Q: The target is an alkylhydroperoxidase AhpD family core domain-containing protein from Actinomycetes.

Target sequence: MEPRLAFTETEFAKQYYKNMLANEKLFHEGPVAHRTMELVKLRASQINGCGYCVDMHYKDAVHGGEDPERLNLVTVWREAPAFTDEERAALALAEESARLADNPHGVTDETWEGVRKHFDDEQIAALVAMCAQINAWNRINVTLRNPAGFYDPATKAARYRNHDKA

Starting minibinder: LPVYLYFTSLEKMLDFFRSMLRDDVGITKNDIKDVTYEFAPDNGMSEDEADALVDRVLEELKDYL

The two are predicted to dock like this:
């Protein structure tokens, strides 16, 4: 349960984290729909096994109004009719960008053609950069063995919602 | 926040938030509350003590917000 390092207490990590948060603002204000970005972040996080990020992006999506049953199908999106062709293109990109070692050419031509069909150049730049950044967040959390399950998008952590102390 | 924020002391947590807020990198009051509510039970605080800590932390950071 205890992380390997108090990463955010180091001067190096504080500066690195500031730069990453500035990028998050760029994505938030960028040209890709927030719903699509949450699907990409969730799917990449599942593939990389980042429990903190899986929990966070699921909870943020639900807090923002997303259907939990639809989110449950993200791991198997190819078999689910719940996703638009645009969303399926973004999900394919997210998967392949998280599995570069599995394909000698990285992102396949088929996936790229799907992305080109549904997104313009500005949106593609944002999606490519976001795929890179979510992988970076995932690797920080996994490397440090940061725990999952405690994130709360509301004002009070889940650990206090029940008046019984653990 | 896309990473779990672990702190060994309240002073370290405050130092972190002062640093982040100086550069206006998009940290909100809700982010600060969430992290503080994660910190409090690891340090043996009751819910009432955690509520008070959140108010104190936001007051300590008011000039940055």
């Amino acid at each position: 349960m205890e992380p390997r390092l108090a990463f955010t207490e180091t001067e190096f990590a504080k500066q690195y984290y500031k730069n990453m948060l500035a990028n998050e603002k760029l994505f938030h204000e960028g040209p890709v729909a927030h719903r699509t970005m949450e699907l990409v972040k969730l799917r990449a996080s599942q593939i990389n096994g980042c429990g903190y990020c899986v929990d966070m992006h699921y909870k943020d999506a639900v807090h923002g109004g997303e259907d939990p049953e639809r989110l449950n199908l993200v791991t198997v999106w190819r078999e689910a009719p719940a996703f638009t062709d645009e969303e399926r293109a973004a999900l394919a990109l997210a998967e392949e960008s998280a599995r570069l070692a599995d394909n000698p050419h990285g992102v396949t031509d088929e996936t790229w053609e799907g992305v080109r069909k549904h997104f313009d150049d500005e949106q593609i730049a944002a999606l490519v950069a976001m795929c890179a950044q979510i992988n970076a967040w995932n690797r920080i959390n996994v490397t440090l063995r940061n725990p999952a399950g405690f994130y709360d998008p509301a004002t009070k952590a889940a650990r206090y919602r029940n008046h019984d102390k653990a | 926040l896309p990473v779990y924020l672990y702190f060994t002391s309240l002073e370290k947590m405050l130092d972190f938030f002062r640093s982040m807020l100086r550069d206006d990198v998009g940290i909100t009051k809700n982010d600060i509350k969430d992290v503080t509510y994660e910190f409090a039970p690891d340090n043996g605080m009751s819910e009432d003590e955690a509520d008070a800590l959140v108010d104190r932390v936001l007051e300590e950071l008011k000039d940055y917000l």

A: Every structure and outcome here is computed by a model, and none is measured in an assay.

Q: What does F16A do in the binder's first helix?

A: It comes out behind in the prediction. Phe16 rests against the target's Thr8 and Tyr17, and with alanine the model cannot place the binder reliably. The ring probably helps seat this helix. The starting design remains the running best.

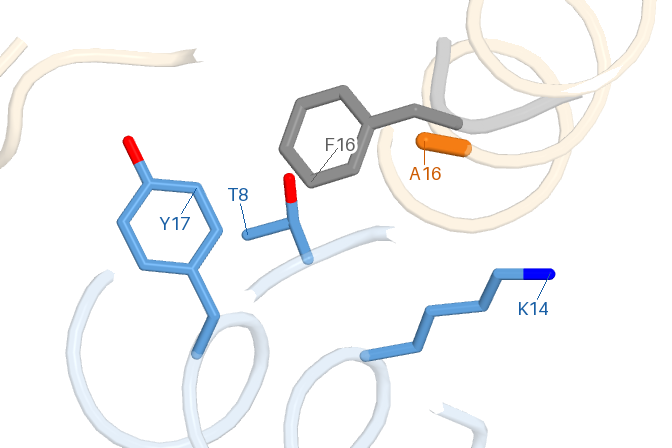
F16A near the target's Thr8, Lys14 and Tyr17, with the old side chain gray, the new one orange and target residues blue. In every panel, a dashed line is a polar contact in that particular model; some don't hold up in repeat predictions, and the text doesn't count them.

Q: What about L1P, at the tip of the binder's N-terminal loop?

A: Predicted affinity is about unchanged. Leu1 touches the target's Leu21 and makes a backbone hydrogen bond to its Tyr52, whereas proline only grazes Tyr17, Tyr52 and Met56. Leucine seems dispensable, but the mutation is not kept.

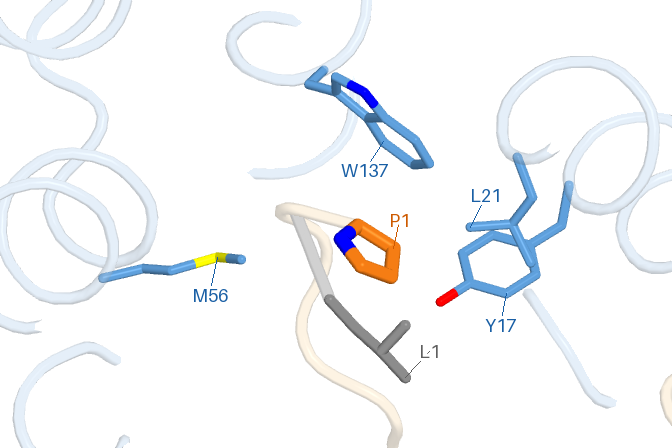
L1P with the target's Tyr17, Leu21, Met56 and Trp137.

Q: And V3M, in the same loop?

A: Predicted affinity rises. Val3 sits against the target's Tyr17, Trp137 and Asn141. Methionine keeps the aromatic neighbors and trades Asn141 for Phe7 and Ile140, suggesting that a longer, flexible side chain fills this hydrophobic pocket better. This becomes the running best.

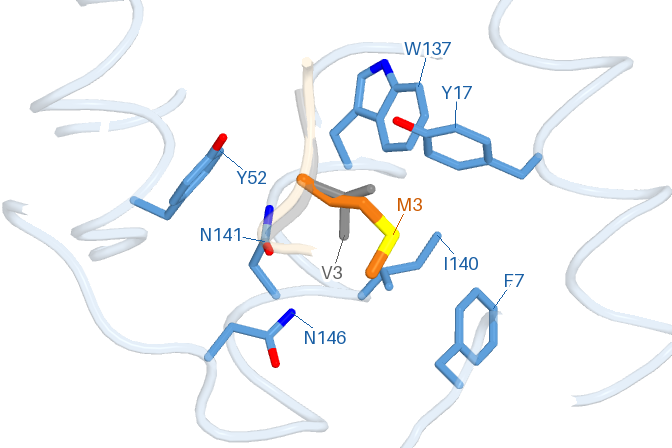
V3M with target residues including Phe7, Tyr17, Trp137 and Ile140.

Q: How does T8I fare, near the end of that loop?

A: It is expected to reduce affinity and is dropped. The binder's Thr8 hydrogen-bonds to the target's Glu9 through both backbone and side chain. Isoleucine keeps the backbone bond and touches the target's Ala6, but lacks a hydroxyl, which likely explains the loss.

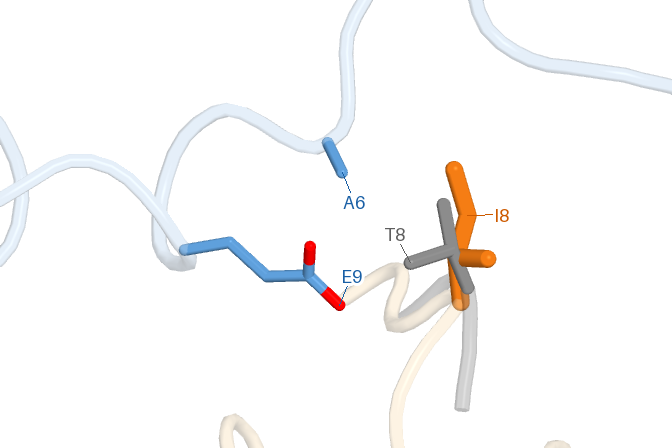
T8I with the target's Ala6 and Glu9.

Q: What happens when D42R reverses a charge in the binder's second helix?

A: The candidate comes out ahead in the prediction, and Arg42 is carried forward. Asp42 pairs with the target's Arg159 in the starting design, but that bridge is already absent from the running best. Arginine finds no lasting partner either, so the contacts leave the gain unexplained.

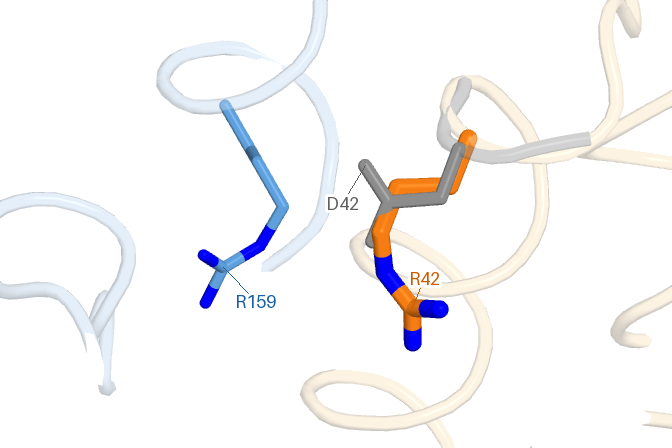
D42R with the target's Arg159.

Q: What about M3Q/Y4W/D51E, spanning the N-terminal loop and third helix?

A: Predicted affinity falls sharply, and the set is discarded. The binder shifts position. Gln3 still touches the target's Trp137 and hydrogen-bonds to Asn141, but loses Phe7, Tyr17 and Ile140. Trp4 keeps tyrosine's contacts with the target's Pro3, Tyr52, Asn146 and Pro147, without the backbone bond to Asn141. Binder position 51 makes no steady contact either way. A polar group in the hydrophobic pocket is a plausible cause, though no mutation is isolated.

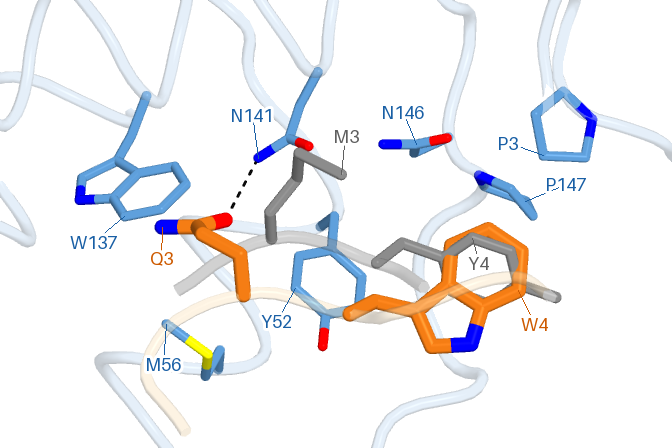
M3Q and Y4W with target residues including Pro3, Tyr52, Trp137 and Asn141.

Q: Does D55Y, in the third helix, matter?

A: It comes out about level in the prediction. Neither aspartate nor tyrosine engages the target consistently here, and the running best stays as it is.

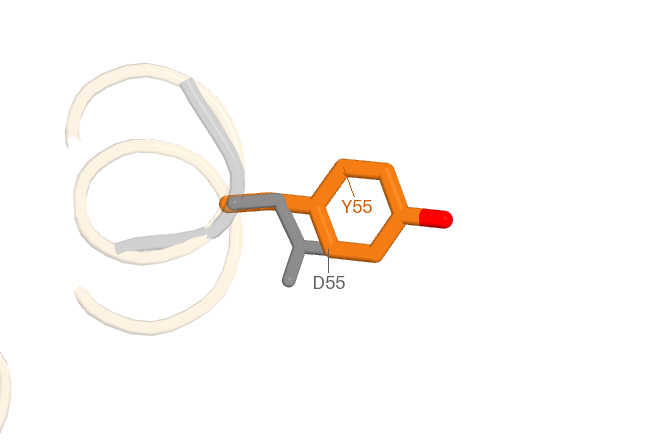
D55Y, with no target residue close enough to draw.

Q: What about L1P/L58F, pairing the loop tip with the third helix?

A: The pair is expected to enhance affinity, and both are kept. The binder's Pro1 now retains the backbone bond to the target's Tyr52 and adds contact with Tyr151. Neither Leu58 nor Phe58 settles against the target. L1P alone is neutral on an earlier background, so the gain could come from either mutation or their combination.

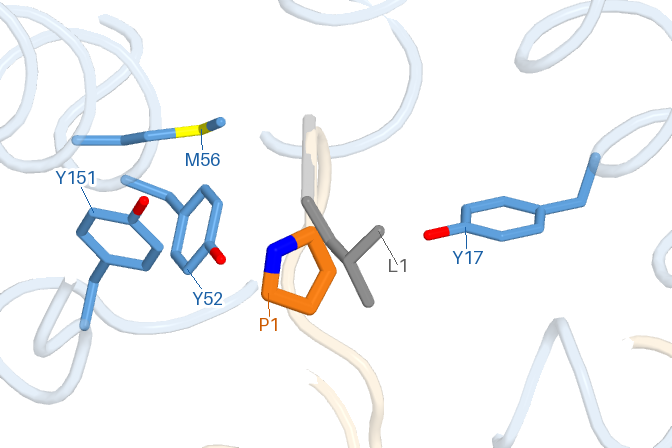
L1P with the target's Tyr17, Tyr52, Met56 and Tyr151.

Q: How does L5T/E38Q do, in the loop and second helix?

A: It comes out far behind in the prediction and is dropped. Leu5 lies against the target's Thr8 and Tyr17, while the smaller, more polar threonine reaches only Tyr17. Gln38 touches the target's Phe150 just as glutamate does. The binder's Pro1 also leaves Tyr52 and Tyr151. Looser loop packing may contribute, but the lost charge at position 38 cannot be excluded.

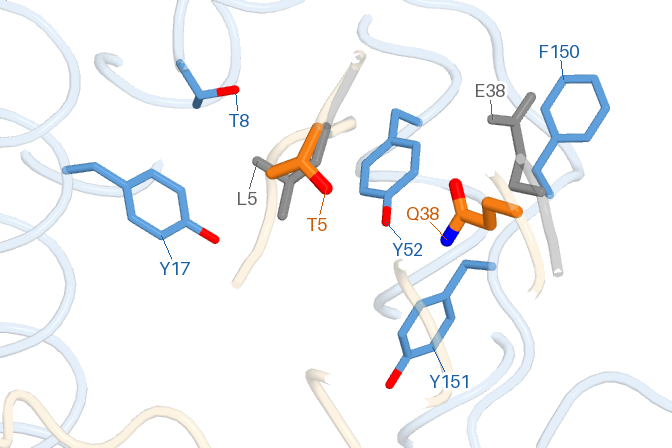
L5T and E38Q with target residues including Thr8, Tyr17 and Phe150.

Q: And D15I/F16D, side by side in the first helix?

A: Predicted affinity falls steeply, so neither is kept. Asp15 forms a salt bridge with the target's Lys14, though it sits near the like-charged Glu11, and Phe16 covers Thr8, Lys14 and Tyr17. After the change, the model finds no trustworthy binding arrangement. That echoes F16A and points to the missing ring, although D15I may add to it.

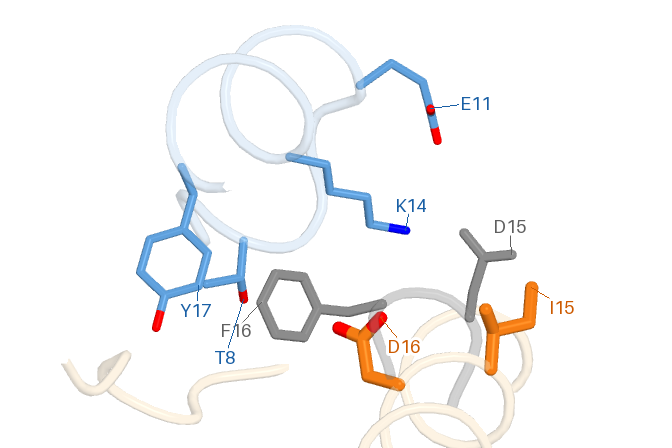
D15I and F16D with the target's Thr8, Glu11, Lys14 and Tyr17.

Q: What does K29E do in the second helix?

A: Predicted affinity holds about steady. Neither side chain has a persistent target partner at this stage, which may be why reversing the charge matters little. The binder keeps Lys29.

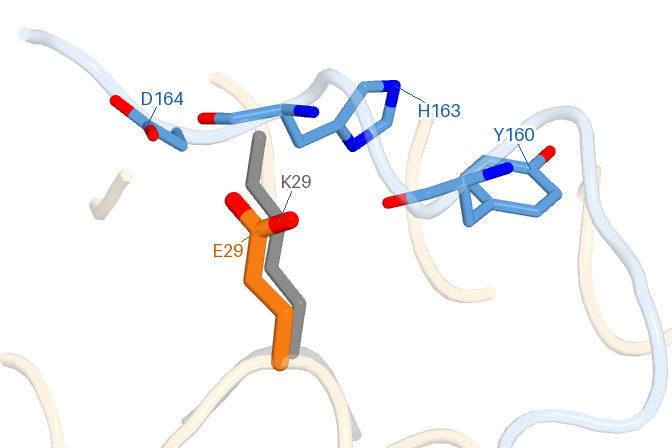
K29E with the target's Tyr160, His163 and Asp164.

Q: What about Y4I/Y6W in the N-terminal loop?

A: This pair is expected to reduce affinity and is set aside. Ile4 still meets the target's Tyr52, Asn146 and Pro147, but loses Pro3 and the backbone bond to Asn141. Trp6 stays against the target's Glu2 and Pro3, giving up Ala6 and tyrosine's hydrogen bond to Glu2. Either loss could matter, and the loop tip also rearranges.

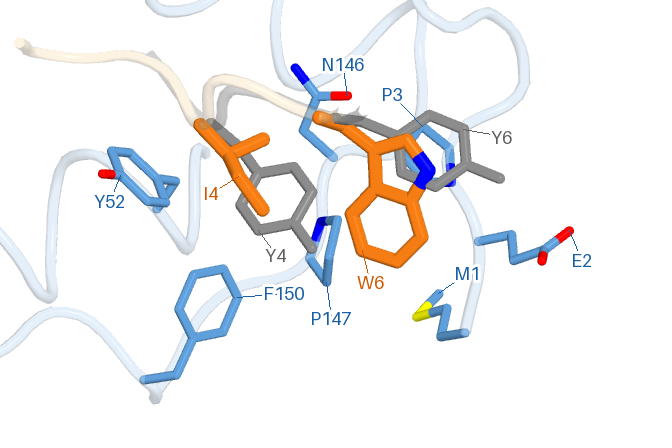
Y4I and Y6W with target residues including Glu2, Pro3, Tyr52 and Pro147.

Q: How about L5M/K12R/D34Y, across the loop and first two helices?

A: The candidate comes out behind in the prediction, leaving the running best unchanged. Met5 keeps leucine's contacts, and Arg12 adds a salt bridge to the target's Glu9, which lysine only touches. Tyr34 lies against the target's Tyr151, Asp152 and Thr155, but forfeits aspartate's hydrogen bond to the Asp152 backbone. That bond may count, though its effect is not separated. Added contacts do not guarantee a gain.

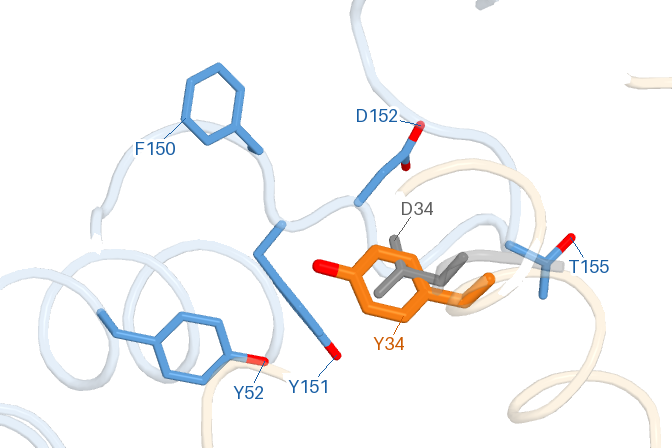
D34Y with target residues including Tyr151, Asp152 and Thr155.

Q: What does a larger ring do, with F16W?

A: Predicted affinity falls, and Phe16 stays. Tryptophan touches the same target residues, Thr8, Lys14 and Tyr17, but nearby the binder's Leu5 loses Thr8 and its Tyr6 loses packing against Glu2. The extra bulk may disturb the loop. Together with the alanine and aspartate variants, this suggests a site sized for phenylalanine.

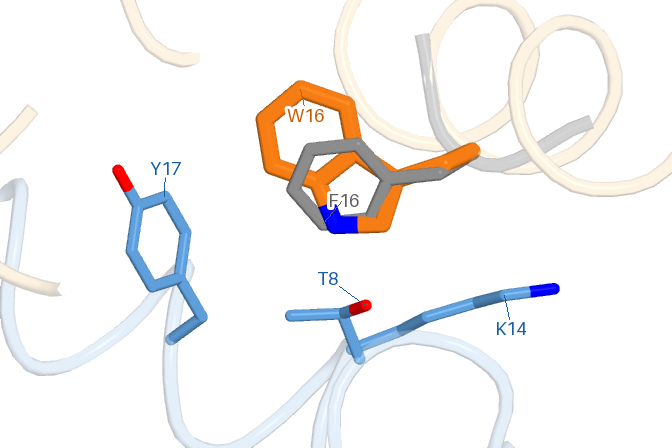
F16W with the target's Thr8, Lys14 and Tyr17.

Q: And P2W/E47H, in the loop and third helix?

A: In the prediction it comes out behind, and neither mutation is kept. Pro2 nestles against the target's Tyr17, Leu21 and Trp137. Tryptophan leaves Tyr17 and spreads to Glu24, Lys41, Met56 and His57. His47 exchanges glutamate's salt bridge with the target's Arg159 for contact with Tyr160 and Arg161 and a hydrogen bond to Asp164. Losing proline's rigidity or the bridge might outweigh the broader contact.

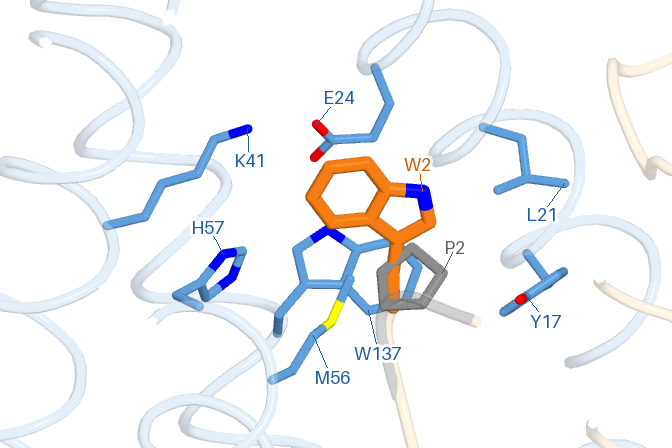
P2W with target residues including Tyr17, Leu21, Met56 and Trp137.

Q: What happens with V25A/P41M/D55Y?

A: Predicted affinity rises, and the whole set joins the running best. In the loop after the binder's first helix, Ala25 keeps valine's contact with the target's Lys18 but loses Leu21. Position 41 has no stable target contact before or after, and Tyr55 loses aspartate's faint brush with the target's His163 and Asp164. The contacts do not explain the gain. Removing proline might steady the second helix, but that is conjecture.

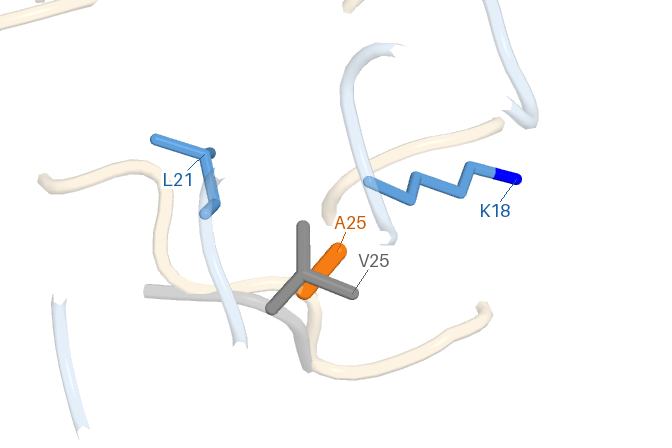
V25A with the target's Lys18 and Leu21.

Q: What about N30D/K33A in the second helix?

A: It is expected to enhance affinity, and both are carried forward. Asn30 only skims the target's Pro153, while Asp30 rests against Ala157. Lys33 has no steady partner, whereas Ala33 fits against the target's Lys156 and Tyr160. The binder's Lys29 also gains a hydrogen bond to the target's His163. Less bulk and less positive charge may let the helix settle near Lys156, though neither mutation is tested alone.

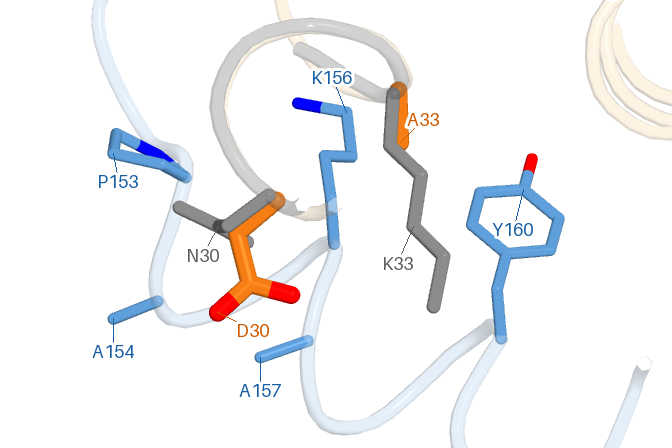
N30D and K33A with target residues including Pro153, Lys156, Ala157 and Tyr160.

Q: Which design is best overall?

A: The one carrying L1P/V3M/V25A/N30D/K33A/P41M/D42R/D55Y/L58F. It comes out far ahead of the start in the prediction, with a confidently modelled interface.

Its sequence is: PPMYLYFTSLEKMLDFFRSMLRDDAGITKDDIADVTYEFAMRNGMSEDEADALVYRVFEELKDYL

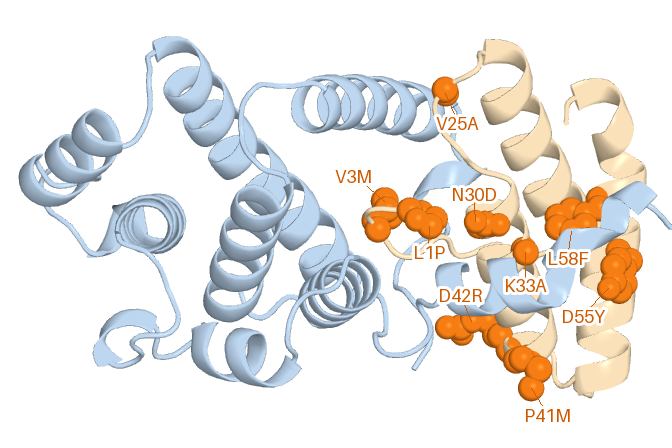
The final complex, with the target pale blue, the binder pale orange and side chains that differ from the start as orange spheres.

Q: What does this target want from a binder?

A: The predictions favor a closely fitted N-terminal loop. The clearest gain is a long hydrophobic side chain, methionine, at binder position 3, among the target's Phe7, Tyr17, Trp137 and Ile140. They also favor a hydroxyl at binder position 8 for the target's Glu9, and phenylalanine at 16 against its Thr8 and Tyr17. The binder's Pro2, Tyr4, Leu5 and Tyr6 look worth keeping, though they are only replaced in combinations.

On the target's C-terminal stretch, the favored design places small Ala33 against Lys156 and Tyr160, with acidic Asp34 bridging to Lys156 and Asp51 to Arg159. The binder's aromatic Tyr55 and Phe58 end up against the target's Tyr160 and His163, although neither does so when introduced.

The predictions disfavor shrinking or enlarging the binder's Phe16 and removing its Thr8 hydroxyl. Less certainly, they argue against polar residues at binder positions 3 and 5, and against bulky replacements that add contact at the cost of existing hydrogen bonds or salt bridges.